# Helix-by-helix notes on a minibinder for a bacterial PadR family transcriptional regulator

The target was a PadR family transcriptional regulator from Bacteria, possibly one domain of it.

Target sequence: MATIDLIVLGMLKRESLSAYDIQKLVEYRNISKWVKISTPSIYKKVIQLEEKGLITSRTEKDRKMPEKAVYTLTDEGKEEFEKL

Starting binder, the first reference: SSKKKIKKLDKKLEKLKPKAEKLAKEIKNGNGSGKTYKEFKEVKEEYIEPKIARFIYEYLAEKNQ

This is the structural model for those sequences.
Amino acid sequence: MATIDLIVLGMLKRESLSAYDIQKLVEYRNISKWVKISTPSIYKKVIQLEEKGLITSRTEKDRKMPEKAVYTLTDEGKEEFEKL
Amino acid sequence: SSKKKIKKLDKKLEKLKPKAEKLAKEIKNGNGSGKTYKEFKEVKEEYIEPKIARFIYEYLAEKNQ
Repeated sequence: MATIDLIVLGMLKRESLSAYDIQKLVEYRNISKWVKISTPSIYKKVIQLEEKGLITSRTEKDRKMPEKAVYTLTDEGKEEFEKL
Repeated sequence: SSKKKIKKLDKKLEKLKPKAEKLAKEIKNGNGSGKTYKEFKEVKEEYIEPKIARFIYEYLAEKNQ
């Protein structure tokens, strides 16, 4: 459970990312042949962390492109990451 | 501090990786029993959390370059 929290909070500590960006980074980096992290678990975790106030989003408002949420770590999220 | 955490995780992974590879080799060679498969699953599960933690601390260290 804390494993996906560590991924999302840790990647957002480095830079603001969409859920898609996080998923692609995890996929591209191929952490280990024995570690499998599903796309749905990343999307679900991002929603949960925002509900807890650990990350926040802004939505890009360009109506000619698909809207996407870009997430940023809050101060509370930074504190939570340091506990992990 | 990230360096210290990575070093601690590497010590744990150094113990777990050879265990996992030994069990995987036994299974590949047809020498595995049901106990061997259970042990392999347990070692893999124990490996996942420290491996992910190490990856994240290394990922964060990259931005300092």

The structures below, and every verdict on whether a change strengthened, weakened or preserved binding, were computed rather than measured.

## 1. Tyr59 to arginine

The first candidate carried a single mutation in the binder's second helix: arginine in place of Tyr59. The modelled interaction got much weaker, and the reference was kept.

In the reference, Tyr59 lay against the target's Met11, Arg14 and Arg29, and its own backbone hydrogen-bonded to Arg14. With Arg59, the model could no longer place the binder reliably, so no new contacts can be described. A likely reason is charge: the mutation brought a positive side chain to a spot already lined by two target arginines, and gave up an aromatic ring.

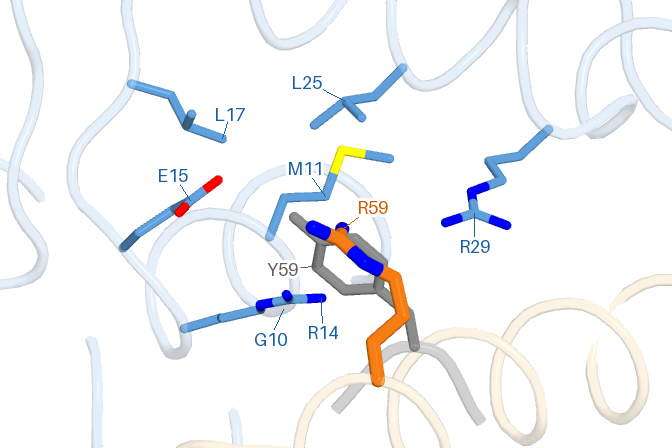
Arginine in place of the binder's Tyr59 (old side chain gray, new one orange), with the target's Met11, Arg14 and Arg29 among the residues in blue. Only one of the repeated predictions is pictured each time, with dashes for its possible hydrogen bonds; the text counts only contacts that most of the models share.

## 2. Glu49 to aspartate, Lys51 to arginine, Phe55 to tyrosine, Glu62 to alanine

Four mutations in helix 2 were made together: aspartate in place of Glu49, arginine in place of Lys51, tyrosine in place of Phe55 and alanine in place of Glu62. This candidate was predicted to bind much more weakly, and it was set aside.

Glu49 had made only slight contact with the target's Thr3. Lys51 lay along Ile31, Ser32 and Val35, Phe55 covered Met11, Arg29 and Ile31, and Glu62 formed salt bridges with Arg14 and Arg29. None of the replacements could be located with confidence at the interface. Alanine cannot pair with the two arginines, so the lost charge at position 62 may have contributed, but the four mutations cannot be separated.

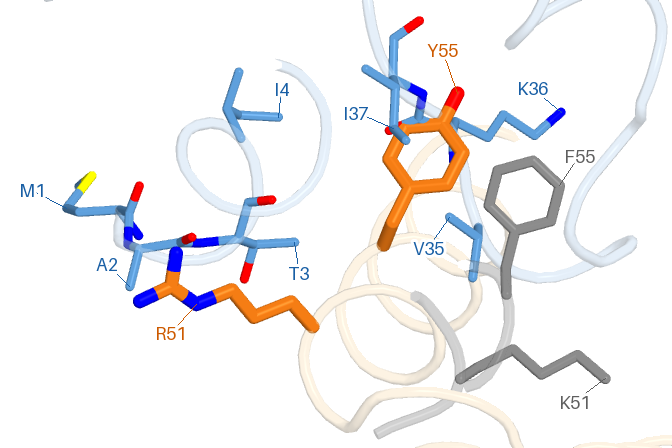
Arginine in place of Lys51 and tyrosine in place of Phe55, laid onto the earlier design's placement, with the target's Thr3 and Val35 among the residues drawn.

## 3. Phe55 to isoleucine

The next candidate had isoleucine in place of Phe55, midway along helix 2. Here the modelled interaction became stronger, and Ile55 was carried forward in a new reference.

Phe55 had touched the target's Met11, Arg29 and Ile31; Ile55 kept only Ile31. Around it, the binder's Lys51 exchanged Ile31 for Trp34, Ile52 also reached Trp34, and Tyr59 gained Leu25. In helix 1, Ala20 and Glu21 lost their contacts with Trp34. This tally does not clearly explain the gain. One possibility is that a smaller, still greasy side chain suited Ile31 while letting its neighbours resettle.

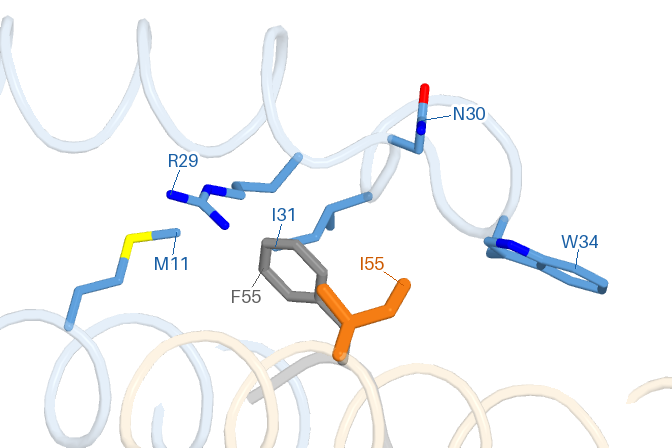
Isoleucine in place of the binder's Phe55, with the target's Met11, Arg29, Ile31 and Trp34 among the residues drawn.

## 4. Tyr57 to aspartate

Aspartate in place of Tyr57, again in helix 2, was the only mutation in this candidate. It was computed to be much weaker than the reference, which stayed in place.

Tyr57 had rested against the target's Phe81. Asp57 instead formed a salt bridge with Arg14, and the whole binder settled differently on the target. The new charge pair was evidently not enough in the model; losing an aromatic partner for Phe81 is a plausible cause.

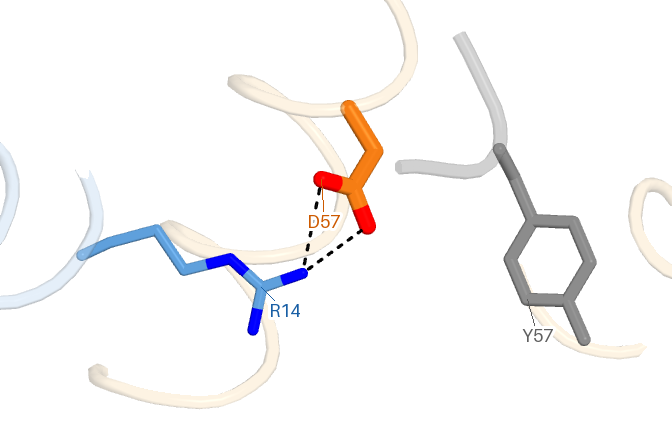
Aspartate in place of the binder's Tyr57, with the old binder laid onto the new placement and the target's Arg14 drawn.

## 5. Tyr59 to alanine

Position 59 was revisited with alanine in place of Tyr59. The result was a weaker modelled interaction, though not as severe a loss as with arginine, and the reference did not change.

Tyr59 now touched Met11, Arg14, Leu25 and Arg29 on the target. Ala59 kept the hydrogen bond from its backbone to Arg14 and some contact with Arg29, but lost the rest. Since the backbone bond survived, the missing side chain probably accounts for the drop: alanine is too small to cover this patch.

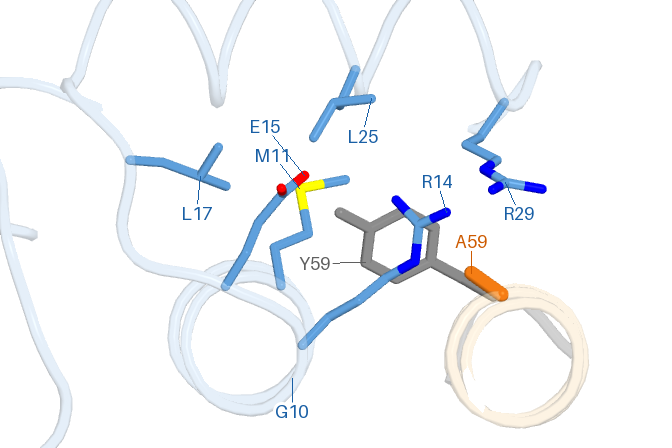
Alanine in place of the binder's Tyr59, with the target's Met11, Arg14, Leu25 and Arg29 among the residues drawn.

## 6. Ile48 to methionine, Lys51 to phenylalanine, Ala53 to tyrosine, Lys63 to glutamine

This candidate combined methionine in place of Ile48, phenylalanine in place of Lys51, tyrosine in place of Ala53 and glutamine in place of Lys63, all in helix 2. Predicted binding weakened, so none of the four was kept.

Locally, little seemed to be lost. Met48 sat on the target's Val35, where Ile48 had only grazed Trp34 and Val35. Phe51 held the contact with Trp34 that Lys51 had made, and Gln63 still met Arg14. Tyr53 even gained Leu6 and Leu84, plus a side-chain hydrogen bond to the backbone of Leu84, where Ala53 had scarcely met Leu6. The one recorded loss was Ile52's contact with Trp34. These contacts do not explain the result.

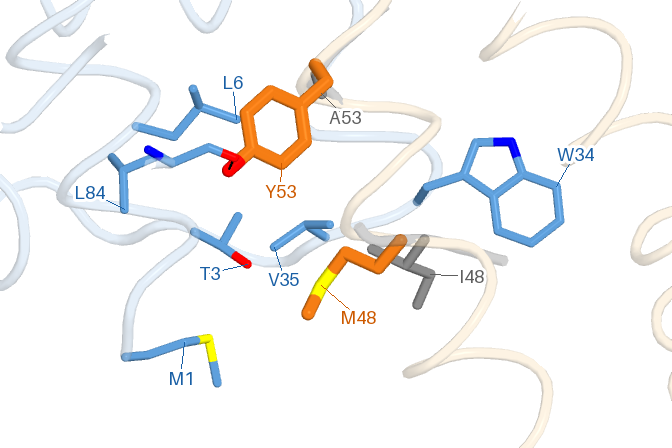
Methionine in place of Ile48 and tyrosine in place of Ala53, with the target's Leu6, Trp34, Val35 and Leu84 among the residues drawn.

## 7. Ile56 to leucine

Leucine in place of Ile56 tested a change of shape at constant size. The candidate was modelled as a weaker binder, and Ile56 remained in the reference.

Ile56, in helix 2, nestled among the target's Ile7, Gly10, Met11 and Phe81. Leu56 kept Ile7 and Met11 and added Leu6, but lost Gly10 and Phe81; nearby, Ile52 lost Val35. Both side chains are equally greasy, so the difference probably lies in how their branching fits this pocket.

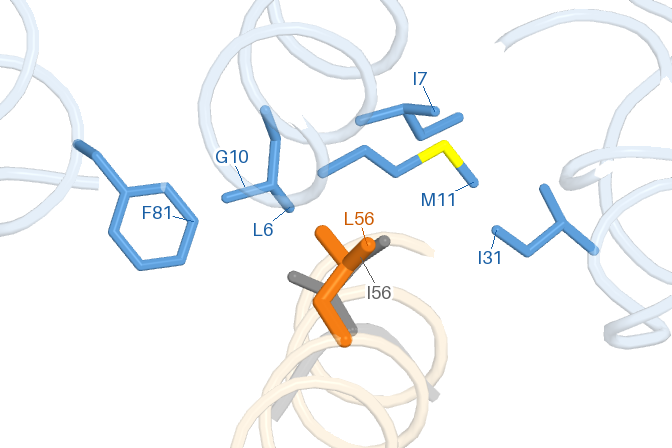
Leucine in place of the binder's Ile56, with the target's Leu6, Ile7, Gly10, Met11 and Phe81 among the residues drawn.

## 8. Lys5 to arginine, Tyr47 to phenylalanine, Glu49 to histidine, Lys63 to glycine

Four mutations came together: arginine in place of Lys5 in helix 1, and phenylalanine in place of Tyr47, histidine in place of Glu49 and glycine in place of Lys63 in helix 2. The model favored this candidate over the reference, and all four were carried forward.

Arg5, like Lys5, made only marginal contact with the target's Glu82. Phe47 touched Trp34 more lightly than Tyr47 had, and Gly63 nearly let go of Arg14. The clearest addition was at position 49, where Glu49 had made slight contact with Thr3 and His49 formed a side-chain hydrogen bond to the backbone of Leu84. Ile52 also gained Leu6. The new hydrogen bond may have helped, but the set does not isolate it.

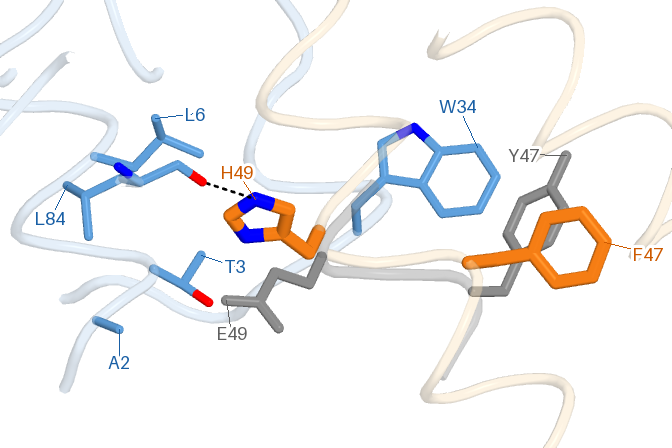
Histidine in place of Glu49 and phenylalanine in place of Tyr47, with the target's Thr3, Trp34 and Leu84 among the residues drawn.

## 9. Ile48 to tyrosine, Ala53 to tryptophan, Ile55 to valine, Glu62 to tryptophan

The ninth candidate had tyrosine in place of Ile48, tryptophan in place of Ala53, valine in place of Ile55 and tryptophan in place of Glu62. A much weaker interaction was predicted, and the reference stood.

Before the change, Ile48 and Ala53 made slight contact with the target's Trp34 and Leu6 respectively, Ile55 covered Arg29 and Ile31, and Glu62 held its salt bridges with Arg14 and Arg29. Afterwards, the binder had no reliable placement. Three much larger side chains and the loss of a negative charge are all possible causes, and nothing here tells them apart.

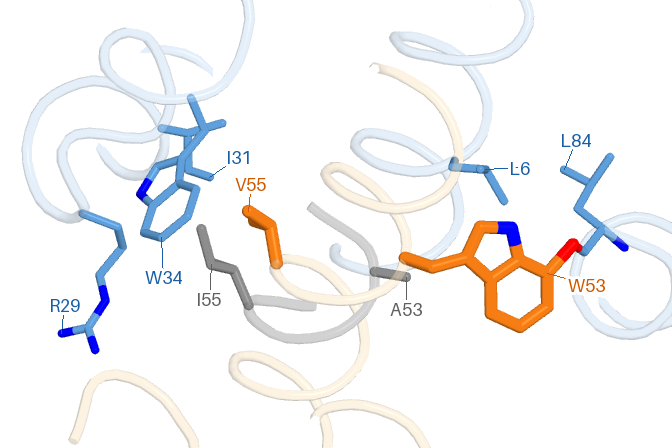
Valine in place of Ile55 and tryptophan in place of Ala53, with the target's Leu6, Arg29, Ile31 and Trp34 among the residues drawn.

## 10. Ala20 to leucine, Lys44 to histidine, Lys51 to tyrosine

Three mutations were combined: leucine in place of Ala20 in helix 1, with histidine in place of Lys44 and tyrosine in place of Lys51 in helix 2. Computed binding grew stronger, and this candidate became the reference.

Neither Ala20 nor Lys44 had held a lasting contact, and Lys51 had touched only the target's Trp34. Leu20 now covered Trp34, while the side chain of His44 hydrogen-bonded to that residue's backbone. Tyr51 reached Ile31, Trp34 and Val35, and its side chain hydrogen-bonded to the backbone of Asn30. Glu21, Ala24 and Phe47 also gained Trp34, while Ile52 lost Thr3 and Trp34. Fuller cover of the large, greasy Trp34 is a reasonable explanation, shared among the three.

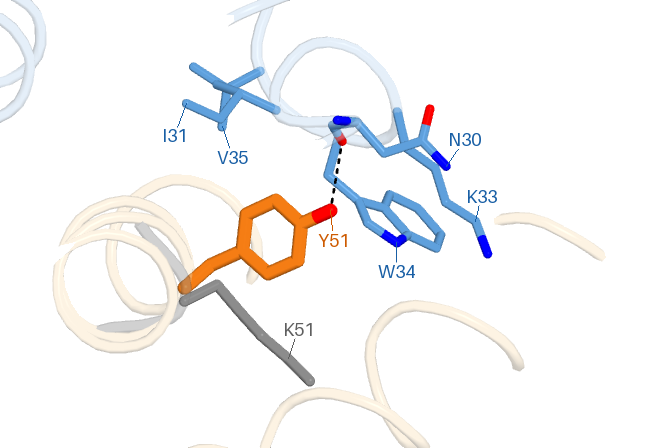
Tyrosine in place of the binder's Lys51, with the target's Asn30, Ile31, Trp34 and Val35 among the residues drawn.

## 11. Arg5 to lysine, Tyr51 to phenylalanine, Tyr59 to phenylalanine, Glu62 to tyrosine

This candidate had lysine in place of Arg5, phenylalanine in place of both Tyr51 and Tyr59, and tyrosine in place of Glu62. It was predicted to be much weaker, and the reference was retained.

Arg5 had by now formed a salt bridge with the target's Glu82; Lys5 made no lasting contact. Phe51 kept its greasy neighbours but lost the hydrogen bond to Asn30. Phe59 kept Met11, Arg14 and Leu25 but lost Arg29 and the hydrogen bonds to Arg14 and Glu15. Tyr62 had no salt bridges and merely grazed Arg14. Elsewhere, Ile52 gained Thr3, and Leu60's backbone hydrogen-bonded to Arg14. The combined loss of polar and charged contacts probably mattered, in unknown shares.

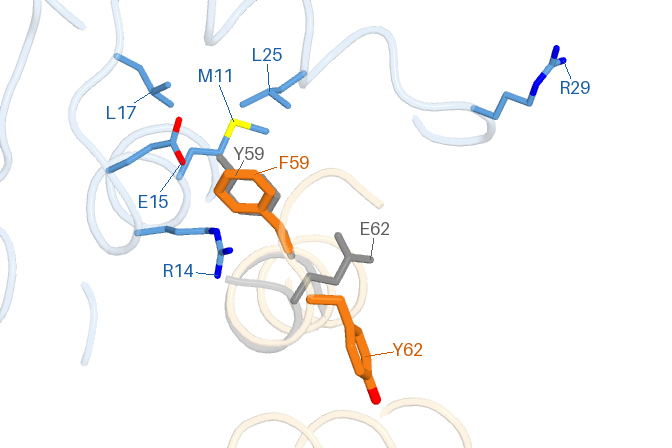
Phenylalanine in place of Tyr59 and tyrosine in place of Glu62, with the target's Arg14, Glu15, Leu25 and Arg29 among the residues drawn.

## 12. His49 to methionine, Ile56 to leucine, Tyr57 to phenylalanine

Methionine in place of His49, leucine in place of Ile56 and phenylalanine in place of Tyr57 were tried as a group. The modelled interaction fell off sharply, and the mutations were dropped.

Met49 gave up the hydrogen bond to Leu84 for contacts with the target's Ala2, Thr3 and Leu6. Leu56 kept Gly10 and gained Leu6, but lost Ile7, Met11 and Phe81. Phe57 had no lasting contact, where Tyr57 had met Phe81. Ile52 traded Ile31 for Thr3. Leucine at 56 had already proved unfavorable alone; here, weaker cover of Phe81 may have added to the loss.

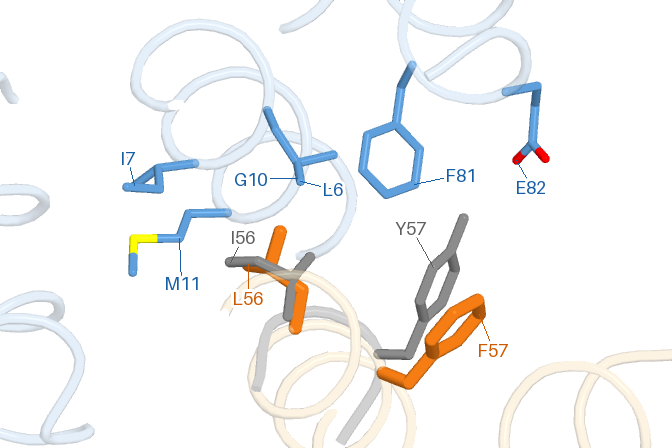
Leucine in place of Ile56 and phenylalanine in place of Tyr57, with the target's Ile7, Gly10, Met11 and Phe81 among the residues drawn.

## 13. Arg5 to threonine, Asn31 to glycine, Ile55 to phenylalanine, Gly63 to alanine

The mutations here were threonine in place of Arg5, glycine in place of Asn31 in the loop between the helices, phenylalanine in place of Ile55 and alanine in place of Gly63. Weaker binding was computed, and the reference was unchanged.

Thr5 lost the salt bridge with the target's Glu82. Position 31 had no lasting contact before or after. Phe55 kept Ile31 but not Arg29, and Ala63 gained Arg14. Tyr51 moved its hydrogen bond from the backbone of Asn30 to that of Ile31, Ile52 gained Thr3, and Tyr59 lost Arg29. The lost charge pair at position 5 and the return of the bulkier ring at 55 are both candidates for the cause.

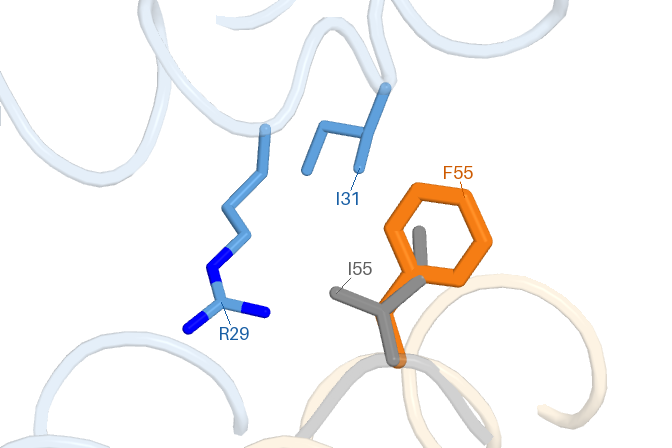
Phenylalanine in place of the binder's Ile55, with the target's Arg29 and Ile31 drawn.

## 14. Lys17 to alanine, Ala24 to lysine, Phe40 to tyrosine, Ile48 to valine

Alanine in place of Lys17 and lysine in place of Ala24 changed helix 1, while tyrosine in place of Phe40 and valine in place of Ile48 changed helix 2. Predicted binding was essentially unchanged, and the reference was kept.

Ala17 lost a marginal contact with the target's Trp34, and Tyr40 gained one. Lys24 still met Trp34, and Val48 held Thr3 and Val35 just as Ile48 had. With the contacts so well preserved, a level result is unsurprising, although small opposing effects could be hidden.

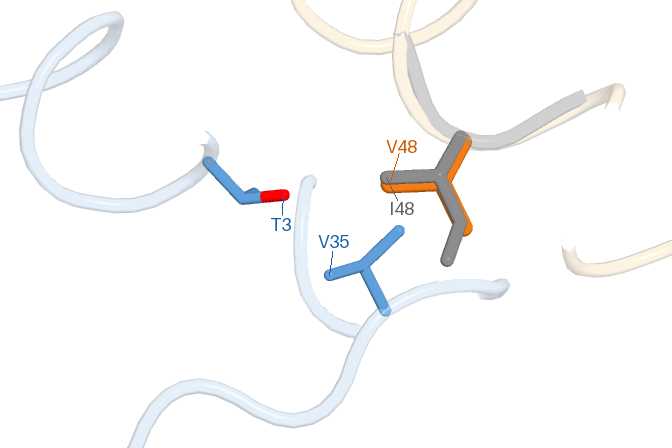
Valine in place of the binder's Ile48, with the target's Thr3 and Val35 drawn.

## 15. Phe47 to isoleucine

A single mutation, isoleucine in place of Phe47, was made in helix 2. The model judged it much weaker, so Phe47 stayed.

Ile47 still touched the target's Trp34, but the surroundings changed. Glu21 and Ala24 lost Trp34, and His44 swapped its hydrogen bond to that residue's backbone for simple contact. Ile52 gained Thr3. An aromatic ring is probably the better partner for tryptophan, which would fit Tyr47 having been replaced by phenylalanine without apparent harm.

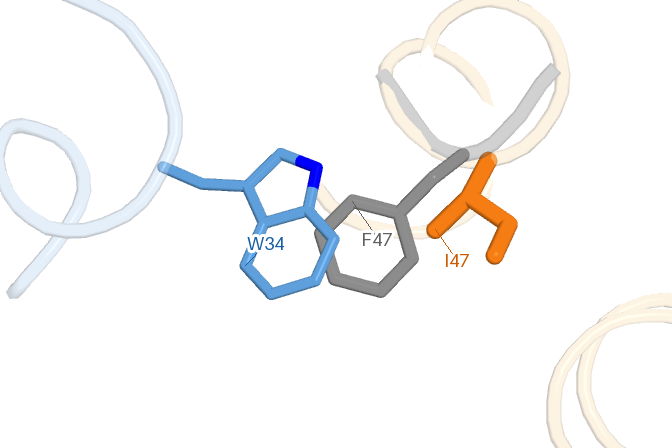
Isoleucine in place of the binder's Phe47, with the target's Trp34 drawn.

## 16. Ser2 to tyrosine, Tyr37 to arginine, Ile52 to alanine

This candidate joined tyrosine in place of Ser2 in helix 1 to arginine in place of Tyr37 and alanine in place of Ile52 in helix 2. The modelled interaction strengthened, and all three mutations entered the reference.

Tyr2 only brushed the target's Lys13, and position 37 stayed free of lasting contact. Ile52 had touched Leu6, Ile7, Ile31 and Val35; Ala52 kept only Ile7. Meanwhile His49 gained a hydrogen bond to Thr3 and contact with Leu6, Ile48 exchanged Thr3 for Met1, and Ala24 lost Trp34. The smaller side chain at 52 may have given its neighbours room, but the share of each mutation is unknown.

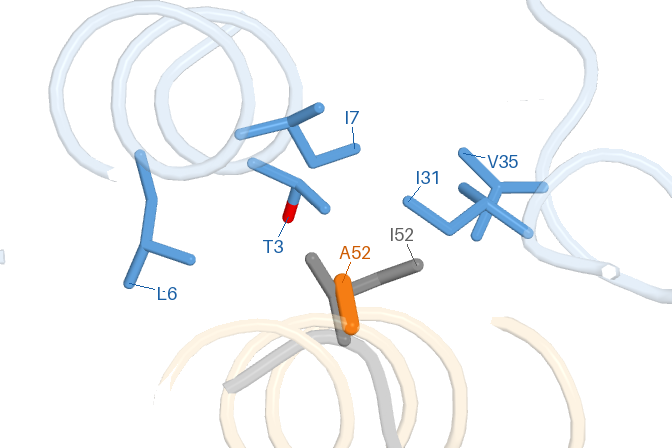
Alanine in place of the binder's Ile52, with the target's Leu6, Ile7, Ile31 and Val35 among the residues drawn.

## 17. Lys15 to arginine

The candidate had arginine in place of Lys15 in helix 1. The modelled interaction was about as strong as before, and the reference was not replaced.

Neither side chain held a lasting contact with the target. Both are positively charged, so a neutral outcome fits a conservative swap away from the interface.

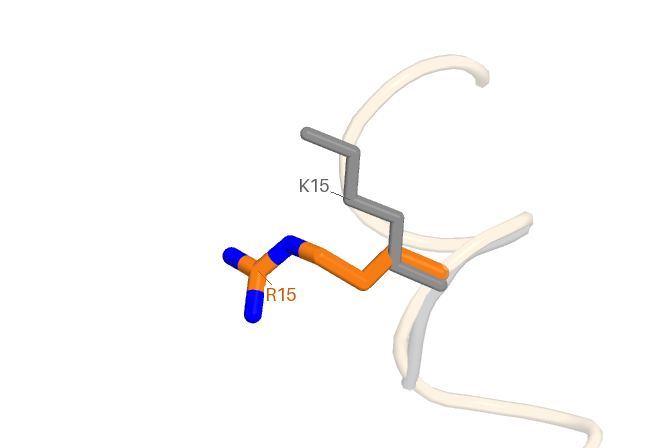
Arginine in place of the binder's Lys15, with no target residue close enough to be drawn.

## The final reference

The best design overall was the candidate from trial 16, predicted to bind far more strongly than the starting binder.

Final binder sequence: SYKKRIKKLDKKLEKLKPKLEKLAKEIKNGNGSGKTRKEFKEVHEEFIHPYAARIIYEYLAEGNQ

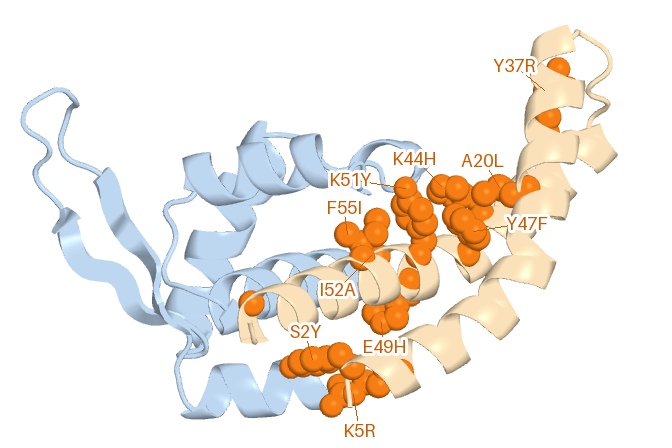
The whole final complex, with the target in pale blue, the binder in pale orange and the side chains that differ from the start as orange spheres.

## What this target wants from a binder

The predictions favor a second helix that carries most of the interface, supported by helix 1 over the target's Trp34.

The clearest lesson is at position 59. Tyrosine spans Met11, Arg14, Leu25 and Arg29; alanine was weaker and arginine much weaker, each tested alone. Position 56 favors isoleucine over leucine against the pocket around Gly10, Met11 and Phe81. Position 57 favors tyrosine beside Phe81, and aspartate there is best avoided. Position 55 favors isoleucine over phenylalanine against Ile31.

Around Trp34, an aromatic side chain at position 47 is favored over isoleucine. Leu20, His44 and Tyr51 form a promising group there, though they were only tested together. His49, with its hydrogen bonds to Thr3 and Leu84, and the small Ala52 also arrived in favorable sets, so their individual worth is less certain.

Charge deserves attention too. Glu62 faces Arg14 and Arg29, and every candidate that replaced it was much weaker, always alongside other mutations; keeping an acid there is a sensible default. Arg5 opposite Glu82 has similar but thinner support. By contrast, valine at 48 and arginine at 15 appeared in candidates with level outcomes, which suggests more freedom at those positions.